Antibody Fv edits against a molybdopterin synthase sulfur carrier subunit

Target, the molybdopterin synthase sulfur carrier subunit from Verrucomicrobiota: MEQMPIDIKVNFFSYFRDLTECESTVLHLPQGTNLDQALSVIRQQYPKMERMERSTLAAVDLEYVAKNHILKAGEEISLFPPVQGG

Starting Fv, numbered sequentially along each chain: VH: EVQLVESGGGLVQPGGSLRLSCAASGFDLGNHRMNWVRQAPGKGLEWVSYISSGSIYIYYADSVKGRFTISRDNAKNSLYLQMNSLRAEDTAVYYCARFGILTMVGGGVVVEDYWGQGTLVTVSS VL: DIVMTQSPLSLPVTPGEPASISCRSSQSVVLGDGINDLDWYLQKPGQSPQLLIYLGSNRASGVPDRFSGSGSGTDFTLKISRVEAEDVGVYYCMQDYEPPTFGQGTRLEIK

Here is the predicted structure of the unmutated complex.
């Protein structure tokens, strides 16, 4: 028996909006999906993001969380590149 | 603790076949791009192949195209390299690697890469 | 294929002195916003490679601040401000803008 999916909004920042051709999207994920798994789904859905894996920072509800963080319905993932040299 | 452990290396004659395995622990291998990199004795590093997350994109170095096949089994958390039509120039230590990606540790952002210890393949008559 | 060319290939250094390694790509490895898809690795004798610098200039976890990366586009430099005995090994640059390719390696030795 498959559990009901959860809806997670994904916000793309900086040049990631150009790579995905959108400012945001909604993922429909199984309950129990963690951040690491959701990021993998995003890279599968947006192929130009696949090459960005090593340069992508992710926040959930604007906070950095561990990649094994279990997502809850209604949370938002924000994706942005690292800040260049200081 | 994250580990990558390669196995399946050995001595094989030219034209023969060998299957390398890489067992991952401490992370879900299927969520990441995974690479094979080789190093001939006394030589530099040569990238061989990668498989993207979800196994959607697969690429090979020109030197191995048509002879090697990368695959993974997410249920076993393992990466494979099937090597056919082996040649003397394929003699090398083969590494399984996840190249550096950003991660969150202790409230900061760090980069981590993972490499196995390597497994030796010797192609000799 | 993007060809990565390192110089020098052999680098004998007196302990405490600086060292510099050049890496040149046959074409630009710049992602968006000027981010360079160029890493530096160190392989110490008998060990697997380990990441030193990622995306041109960022130090990997646990890498001492005497290591620094700079450059952009096609020309990149790894600098070690004061070489220590533990720095011995072979240094590689690698681009990941296209399917990865490594430079030939620079062997750093204590003279």
């Amino acid at each position: 028996m498959e559990q009901m999916p959860i809806d997670i909004k994904v916000n793309f920042f900086s040049y990631f909006r150009d790579l995905t051709e959108c400012e945001s999207t909604v993922l429909h994920l199984p309950q129990g999906t963690n951040l690491d798994q959701a990021l993998s789904v995003i890279r599968q859905q947006y192929p130009k993001m696949e090459r960005m894996e090593r340069s992508t920072l992710a926040a959930v509800d604007l906070e950095y969380v561990a990649k094994n963080h279990i997502l809850k319905a209604g949370e938002e993932i924000s994706l942005f590149p690292p800040v260049q040299g200081g | 603790e994250v580990q990558l452990v390669e196995s399946g290396g050995g001595l094989v004659q030219p034209g023969g076949s060998l299957r390398l395995s890489c067992a991952a622990s401490g992370f879900d291998l299927g969520n990441h791009r995974m690479n094979w990199v080789r190093q001939a004795p006394g030589k530099g590093l040569e990238w061989v192949s990668y498989i993207s997350s979800g196994s959607i994109y697969i690429y090979y170095a020109d030197s191995v195209k048509g002879r090697f096949t990368i695959s993974r089994d997410n249920a076993k958390n393992s990466l494979y390299l099937q090597m056919n039509s082996l040649r003397a120039e394929d003699t090398a230590v083969y590494y399984c690697a996840r190249f550096g990606i950003l991660t969150m540790v202790g409230g900061g952002v760090v980069v981590e890469d993972y490499w196995g210890q390597g497994t030796l393949v010797t192609v000799s008559s | 294929d993007i060809v990565m060319t390192q110089s020098p290939l052999s680098l004998p250094v007196t302990p405490g002195e600086p060292a510099s390694i050049s890496c040149r790509s046959s074409q630009s490895v710049v992602l968006g916003d000027g981010i360079n898809d160029l890493d530096w690795y160190l392989q110490k004798p008998g060990q697997s490679p380990q990441l030193l610098i990622y995306l041109g200039s960022n130090r990997a976890s646990g890498v001492p601040d005497r290591f620094s990366g700079s450059g952009s586009g096609t020309d990149f430099t790894l600098k070690i401000s004061r070489v220590e005995a533990e720095d011995v090994g072979v240094y590689y640059c690698m681009q990941d803008y296209e399917p990865p390719t490594f430079g030939q390696g620079t062997r750093l030795e204590i003279k």

None of these antibodies was made or assayed; all structures and binding effects are predictions.

1. The mutant with H:Asn31Leu and L:Asp33Glu was predicted to bind about as strongly as the starting Fv, which remained the working design. (H: and L: mark the antibody's heavy and light chains; unprefixed residues are the target's.) In CDR-H1, leucine gave up a hydrogen bond to Asp36 but still lay against Asp36, Gln37 and Ser40. In CDR-L1, glutamate preserved the contacts with Ser14 and Tyr15. The Asp36 bond therefore seemed dispensable.

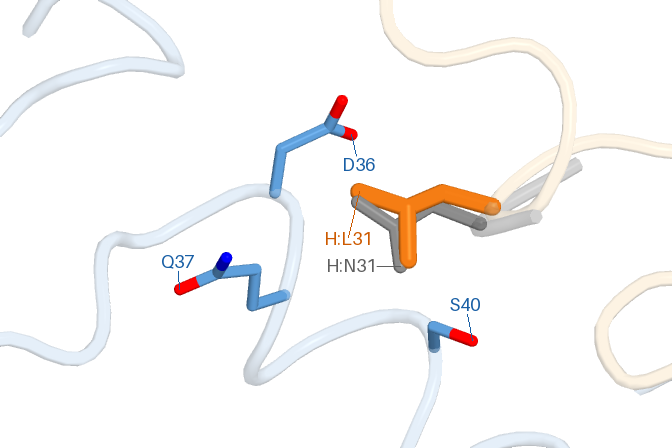
H:Asn31Leu beside target Asp36, Gln37 and Ser40, with the old side chain gray, the new one orange and target residues blue. Throughout, dashed lines are the polar contacts of just the one model drawn; the discussion ignores those that don't recur across predictions.

2. When the Fv took H:Ser53Pro and L:Gly34Arg, its complex was predicted to form far less readily. The serine, in CDR-H2, had grazed Ser40, Arg43 and Gln44, and the glycine had just reached Gln84. No reliable binding mode emerged. Adding proline and removing glycine both restrict a backbone, so either might have distorted its loop.

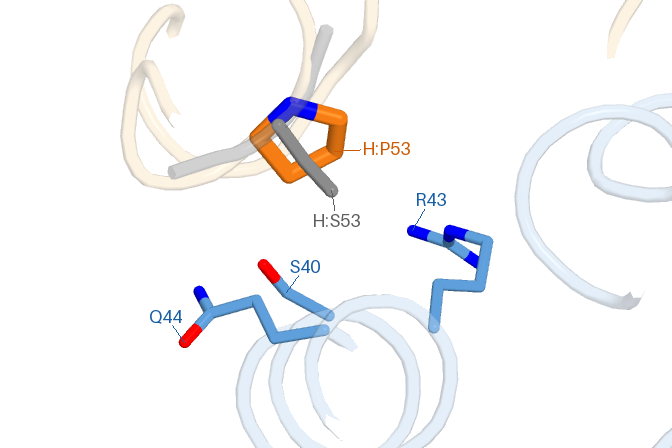
H:Ser53Pro with target Ser40, Arg43 and Gln44.

3. With H:Ser52Lys, H:Val109Leu, L:Gly32Leu and L:Asp33Leu, computed binding came out much weaker than for the working design. H:Ser52 had rested against Glu50, H:Val109 against Leu57, and the light-chain pair near Tyr15. Leucine could not supply the side-chain hydrogen bond from L:Asp33 to Ser14, but without a dependable structure the cause stayed open.

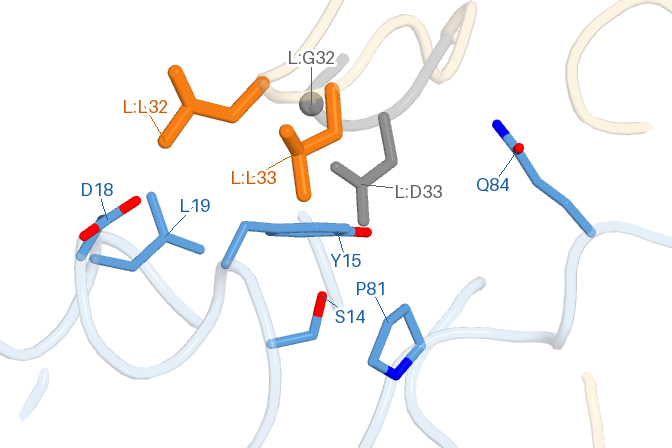
L:Asp33Leu and L:Gly32Leu with nearby target residues, including Ser14 and Tyr15.

4. The mutant carrying H:Ser53Thr and H:Val109Ala was a far weaker binder in the prediction. Its placement was uncertain. Threonine added a branch near Ser40 and Arg43, while alanine may have been too short to maintain the hydrophobic contact between CDR-H3 and Leu57.

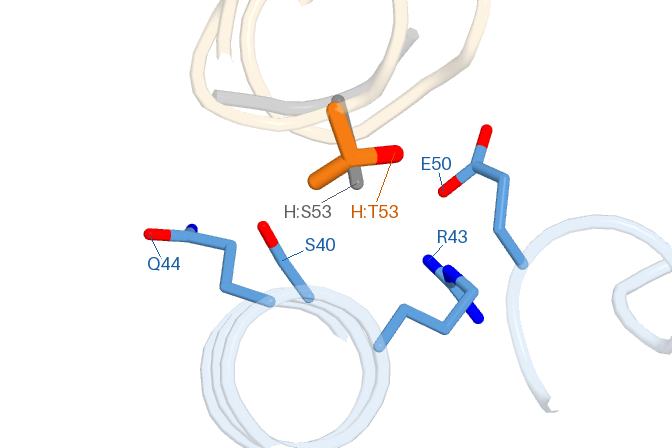
H:Ser53Thr with target Ser40, Arg43, Gln44 and Glu50.

5. The H:Asn31His and H:Ser52Ile mutant was expected to bind much less strongly. Larger side chains replaced those facing Asp36, Gln37 and Ser40 and, at H:52, Glu50. No trustworthy complex was obtained. As in mutant 3, enlarging H:Ser52 accompanied a loss, hinting at limited room beside Glu50.

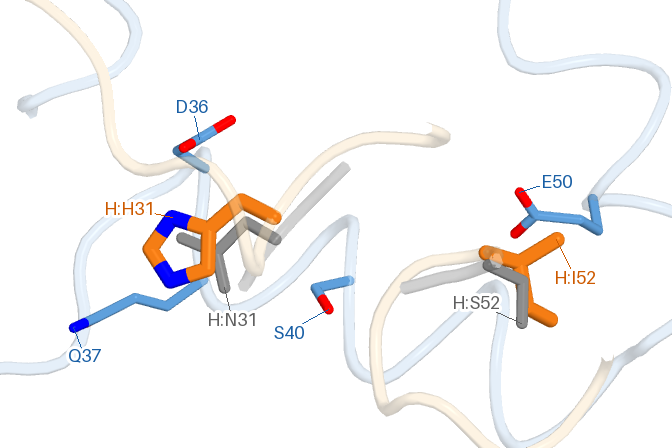
H:Asn31His and H:Ser52Ile with target Asp36, Gln37, Ser40 and Glu50.

6. After H:Ser53Phe and L:Leu31Ile, the complex was expected to form far less readily. The Fv had no settled position. An aromatic ring may have suited the polar patch around Ser40 and Arg43 poorly, or isoleucine may have disturbed the fit of L:31 against Met52.

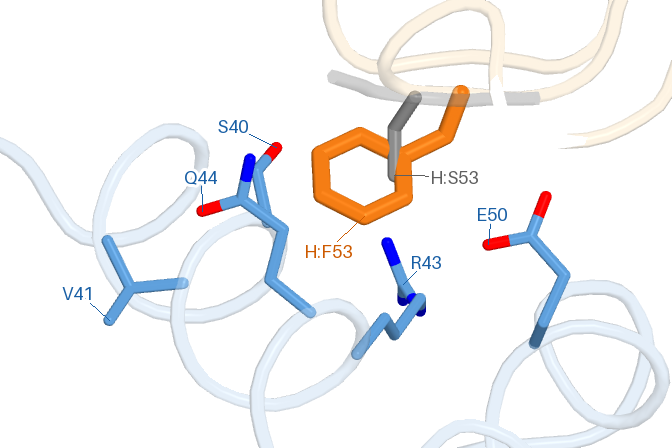
H:Ser53Phe with its target neighbours, including Ser40, Arg43 and Gln44.

7. With H:Gly54Leu and H:Leu102Arg, modelled binding was much weaker. The glycine had only brushed Gln44, whereas H:Leu102 in CDR-H3 had nestled among Arg54, Ser55, Leu57 and Pro82, its backbone hydrogen-bonded to Lys67. The new contacts could not be established, but a positive charge seemed ill suited to a partly hydrophobic site flanked by basic residues.

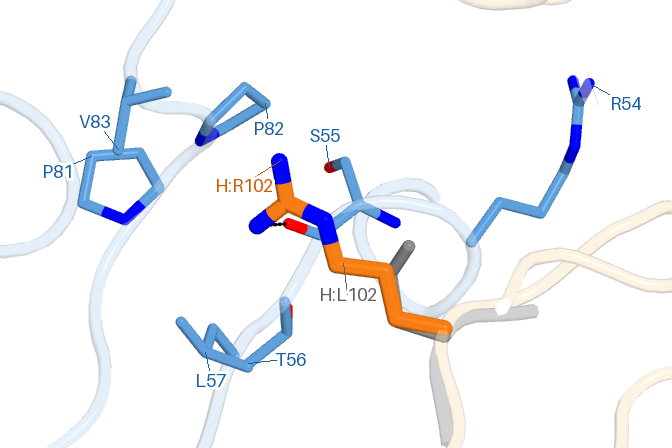
H:Leu102Arg with surrounding target residues, including Arg54, Leu57 and Pro82.

8. Relative to the working design, the H:Leu102Thr and L:Gly34Pro mutant was a weaker predicted binder. Again the arrangement was unresolved. Threonine offered less nonpolar surface to Leu57 and Pro82, and proline may have strained CDR-L1 near Gln84.

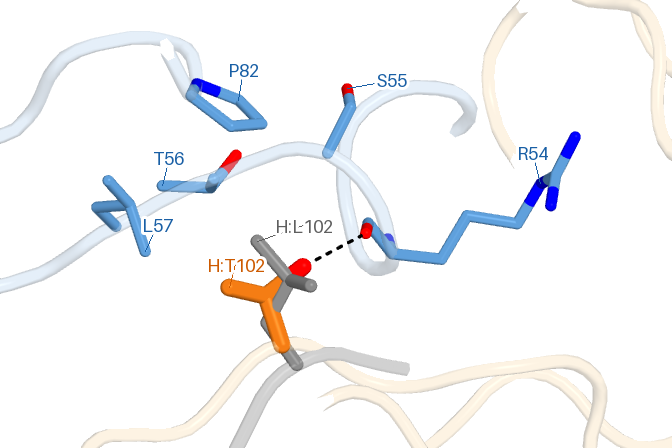
H:Leu102Thr with target Arg54, Ser55, Thr56, Leu57 and Pro82.

9. The H:Gly30Tyr and H:Thr103Asp mutant was predicted to bind more strongly, and it became the working design. Tyrosine extended a faint contact with Ser40 to include Gln44. Aspartate settled against Lys67, which threonine had scarcely reached, so opposite charges may have helped, although no salt bridge appeared. H:Asn31 lost its hydrogen bond to Asp36, consistent with that bond mattering little.

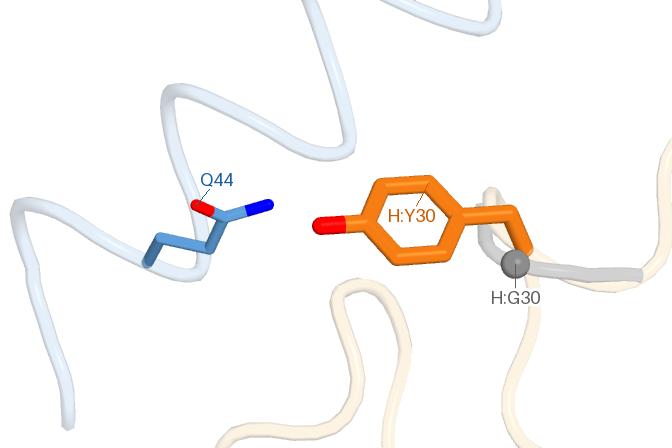
H:Gly30Tyr beside target Gln44.

10. Once the working design received H:Ser53Asn and H:Tyr57Ile, its complex was predicted to form less readily. Asparagine gained a hydrogen bond to Ser40, and isoleucine still touched Glu50. These contacts did not explain the decline, though losing the broad aromatic face at H:57 was one possibility.

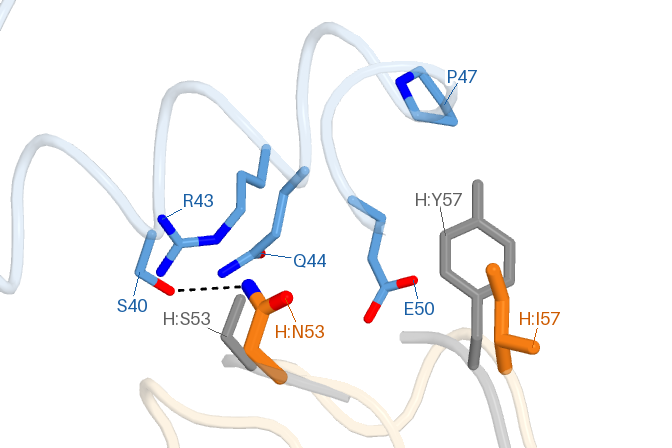
H:Ser53Asn and H:Tyr57Ile with target Ser40, Arg43, Gln44, Pro47 and Glu50.

11. With H:Ser53Pro, H:Tyr57Lys, H:Gly100Lys and L:Leu31Ile, computed binding fell far below that of the working design. No credible structure resulted. The edits removed the ring beside Glu50, reshaped the side chain on Met52 and put a positive charge where glycine had skimmed Arg54. Repulsion there was plausible, but the proline and isoleucine had also featured in earlier losses.

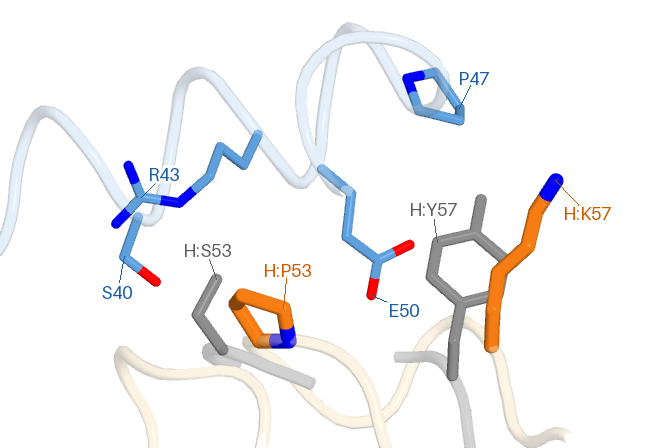
H:Ser53Pro and H:Tyr57Lys with target Ser40, Arg43, Pro47 and Glu50.

12. The mutant combining H:Leu29Phe and L:Leu31Glu was modelled as a much weaker binder. It could not be placed reliably. H:Leu29 had made no consistent target contact, so any effect of phenylalanine was probably indirect, through the shape of CDR-H1. Glutamate brought a charge to the position facing Met52.

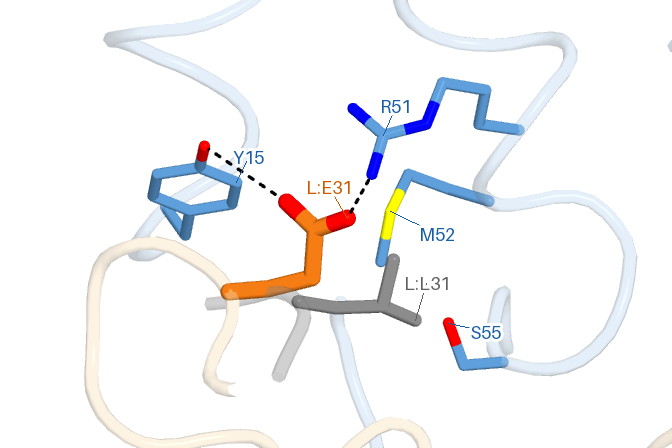
L:Leu31Glu with target Tyr15, Arg51, Met52 and Ser55.

13. The mutant with H:Ser53Asp, H:Ile101Thr, H:Met104Tyr and L:Leu31Glu was predicted to bind more strongly, and all four edits entered the working design. H:Asp53 hydrogen-bonded to Ser40 and formed a salt bridge with Arg43, which the asparagine of mutant 10 could not do, though it also approached the like-charged Glu53. H:Thr101 kept the Glu53 contact and added Arg54, while H:Tyr104 spread from Tyr64 onto Val65. H:Asp103 gained a hydrogen bond to the Lys67 backbone. L:Glu31 touched Tyr15 as well as Met52; its acceptance here pointed to H:Leu29Phe as the likelier problem in mutant 12. No single edit could be credited.

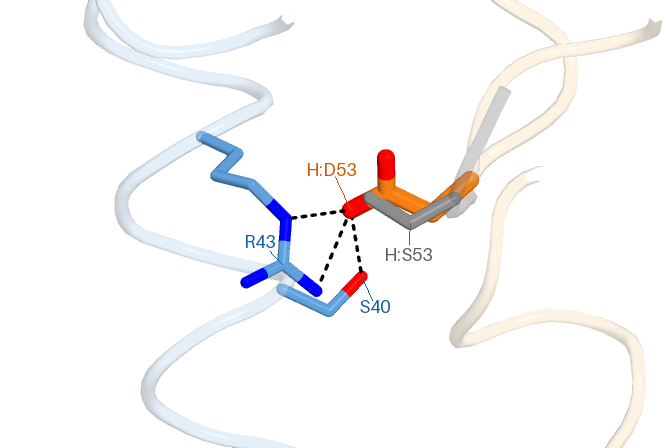
H:Ser53Asp with target Ser40 and Arg43.

14. With H:Tyr57Phe and H:Gly100Leu added, the complex was expected to form more readily, and this mutant became the working design. Phenylalanine covered both Pro47 and Glu50, where tyrosine had by then contacted only Glu50. Leucine lay against Arg54 in place of glycine's backbone hydrogen bond. H:Glu112 gained a salt bridge with Lys67. Improved packing may have outweighed the accompanying costs: H:Asp53 neared Glu50, H:Arg98 neared Lys67, H:Leu102 left Ser55, and L:Asp33 lost its bond to Ser14.

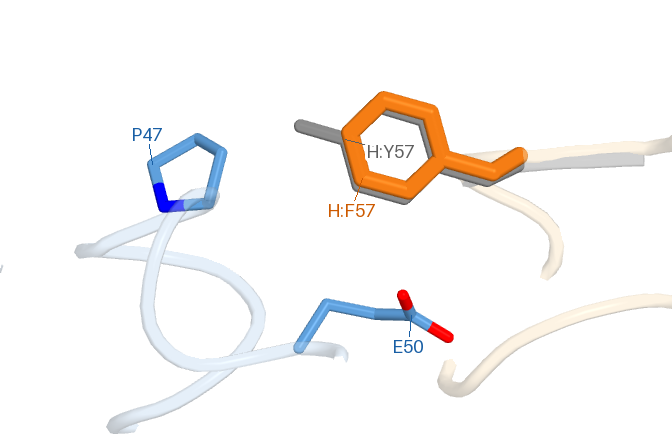
H:Tyr57Phe with target Pro47 and Glu50.

15. With H:Leu102Ile and L:Asp39Tyr, predicted binding came out much weaker than for the working design. Isoleucine retained Leu57 and the backbone bond to Lys67 but lost Pro82, which L:Leu55 now touched. Tyrosine hardly reached Arg54, where aspartate had made a salt bridge. CDR-H3 also lost its links from H:Thr101 to Glu53, H:Tyr104 to Ala66 and H:Glu112 to Lys67, suggesting a wider loosening that either edit could have started.

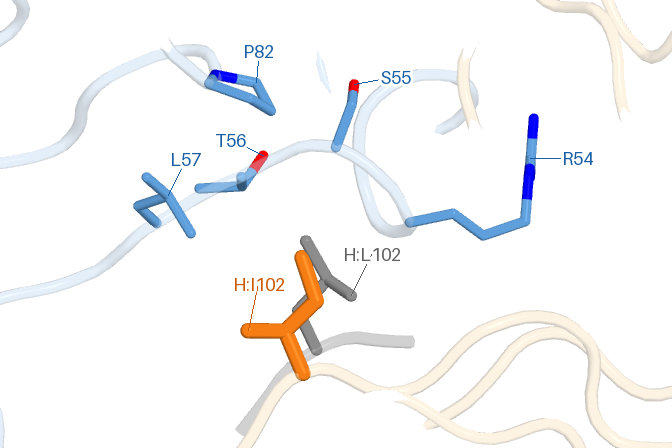
H:Leu102Ile with target Arg54, Ser55, Thr56, Leu57 and Pro82.

16. As a variant of the working design, the H:Arg33Gln and H:Leu102Glu mutant was a far weaker computed binder. Glutamine traded the salt bridge with Glu50 for a hydrogen bond to its backbone, and H:Tyr50 engaged Glu50 as H:Ser52 lost contact. Glutamate at H:102 kept Leu57 and the Lys67 backbone bond but not Pro82. The new contacts apparently could not make up for the missing charge pair and hydrophobic packing.

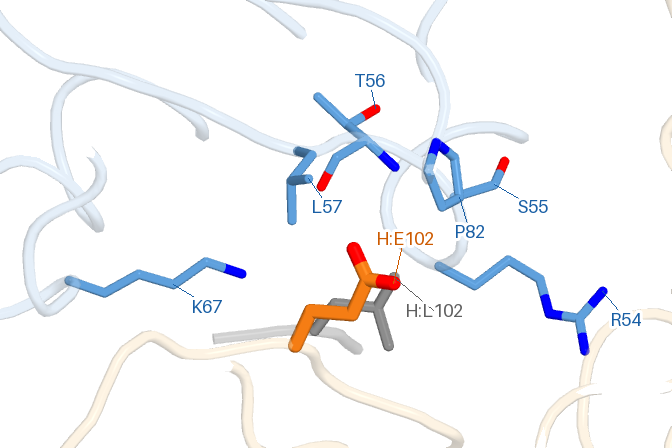
H:Leu102Glu with surrounding target residues, including Leu57, Lys67 and Pro82.

Mutant 14 was the best overall, with a confidently modelled interface and far stronger predicted binding than the starting Fv. It carried H:Gly30Tyr, H:Ser53Asp, H:Tyr57Phe, H:Gly100Leu, H:Ile101Thr, H:Thr103Asp, H:Met104Tyr and L:Leu31Glu.

Final sequence: VH: EVQLVESGGGLVQPGGSLRLSCAASGFDLYNHRMNWVRQAPGKGLEWVSYISDGSIFIYYADSVKGRFTISRDNAKNSLYLQMNSLRAEDTAVYYCARFLTLDYVGGGVVVEDYWGQGTLVTVSS VL: DIVMTQSPLSLPVTPGEPASISCRSSQSVVEGDGINDLDWYLQKPGQSPQLLIYLGSNRASGVPDRFSGSGSGTDFTLKISRVEAEDVGVYYCMQDYEPPTFGQGTRLEIK

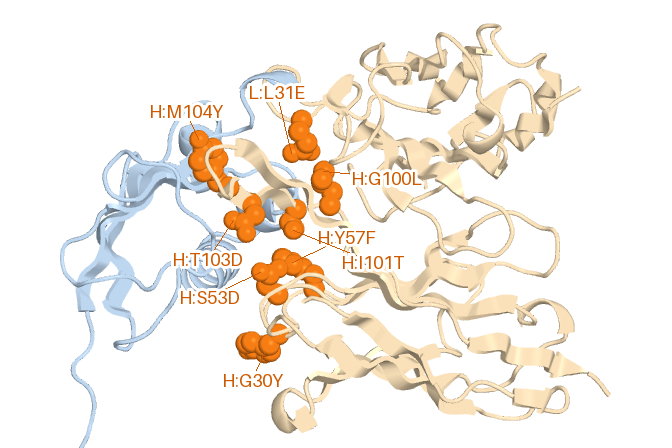
The whole final complex, with the target pale blue, the Fv pale orange and side chains differing from the start as orange spheres.

The predictions favored a binder that matched this target's exposed charges. Arg54 was held by L:Asp37, L:Asp39 and L:Asp96, with H:Leu100 alongside. Arg43 paired with H:Asp53, Arg51 with L:Glu31, and Glu50 with H:Arg33, while Lys67 met H:Asp103 and H:Glu112. Among these charges, the favored packing came from leucine at H:102 on Leu57 and Pro82, valine at H:109 on Leu57, and aromatic rings at H:57 on Pro47 and Glu50 and at H:104 on Tyr64 and Val65.

The predictions argued against replacing H:Leu102, even with isoleucine, and against removing the charges at H:33 or L:39. Enlarging H:Ser52, replacing L:Gly34, putting lysine at H:100, or putting proline, threonine or phenylalanine at H:53 also accompanied losses. Because every mutant combined edits, these preferences remained inferences about individual positions.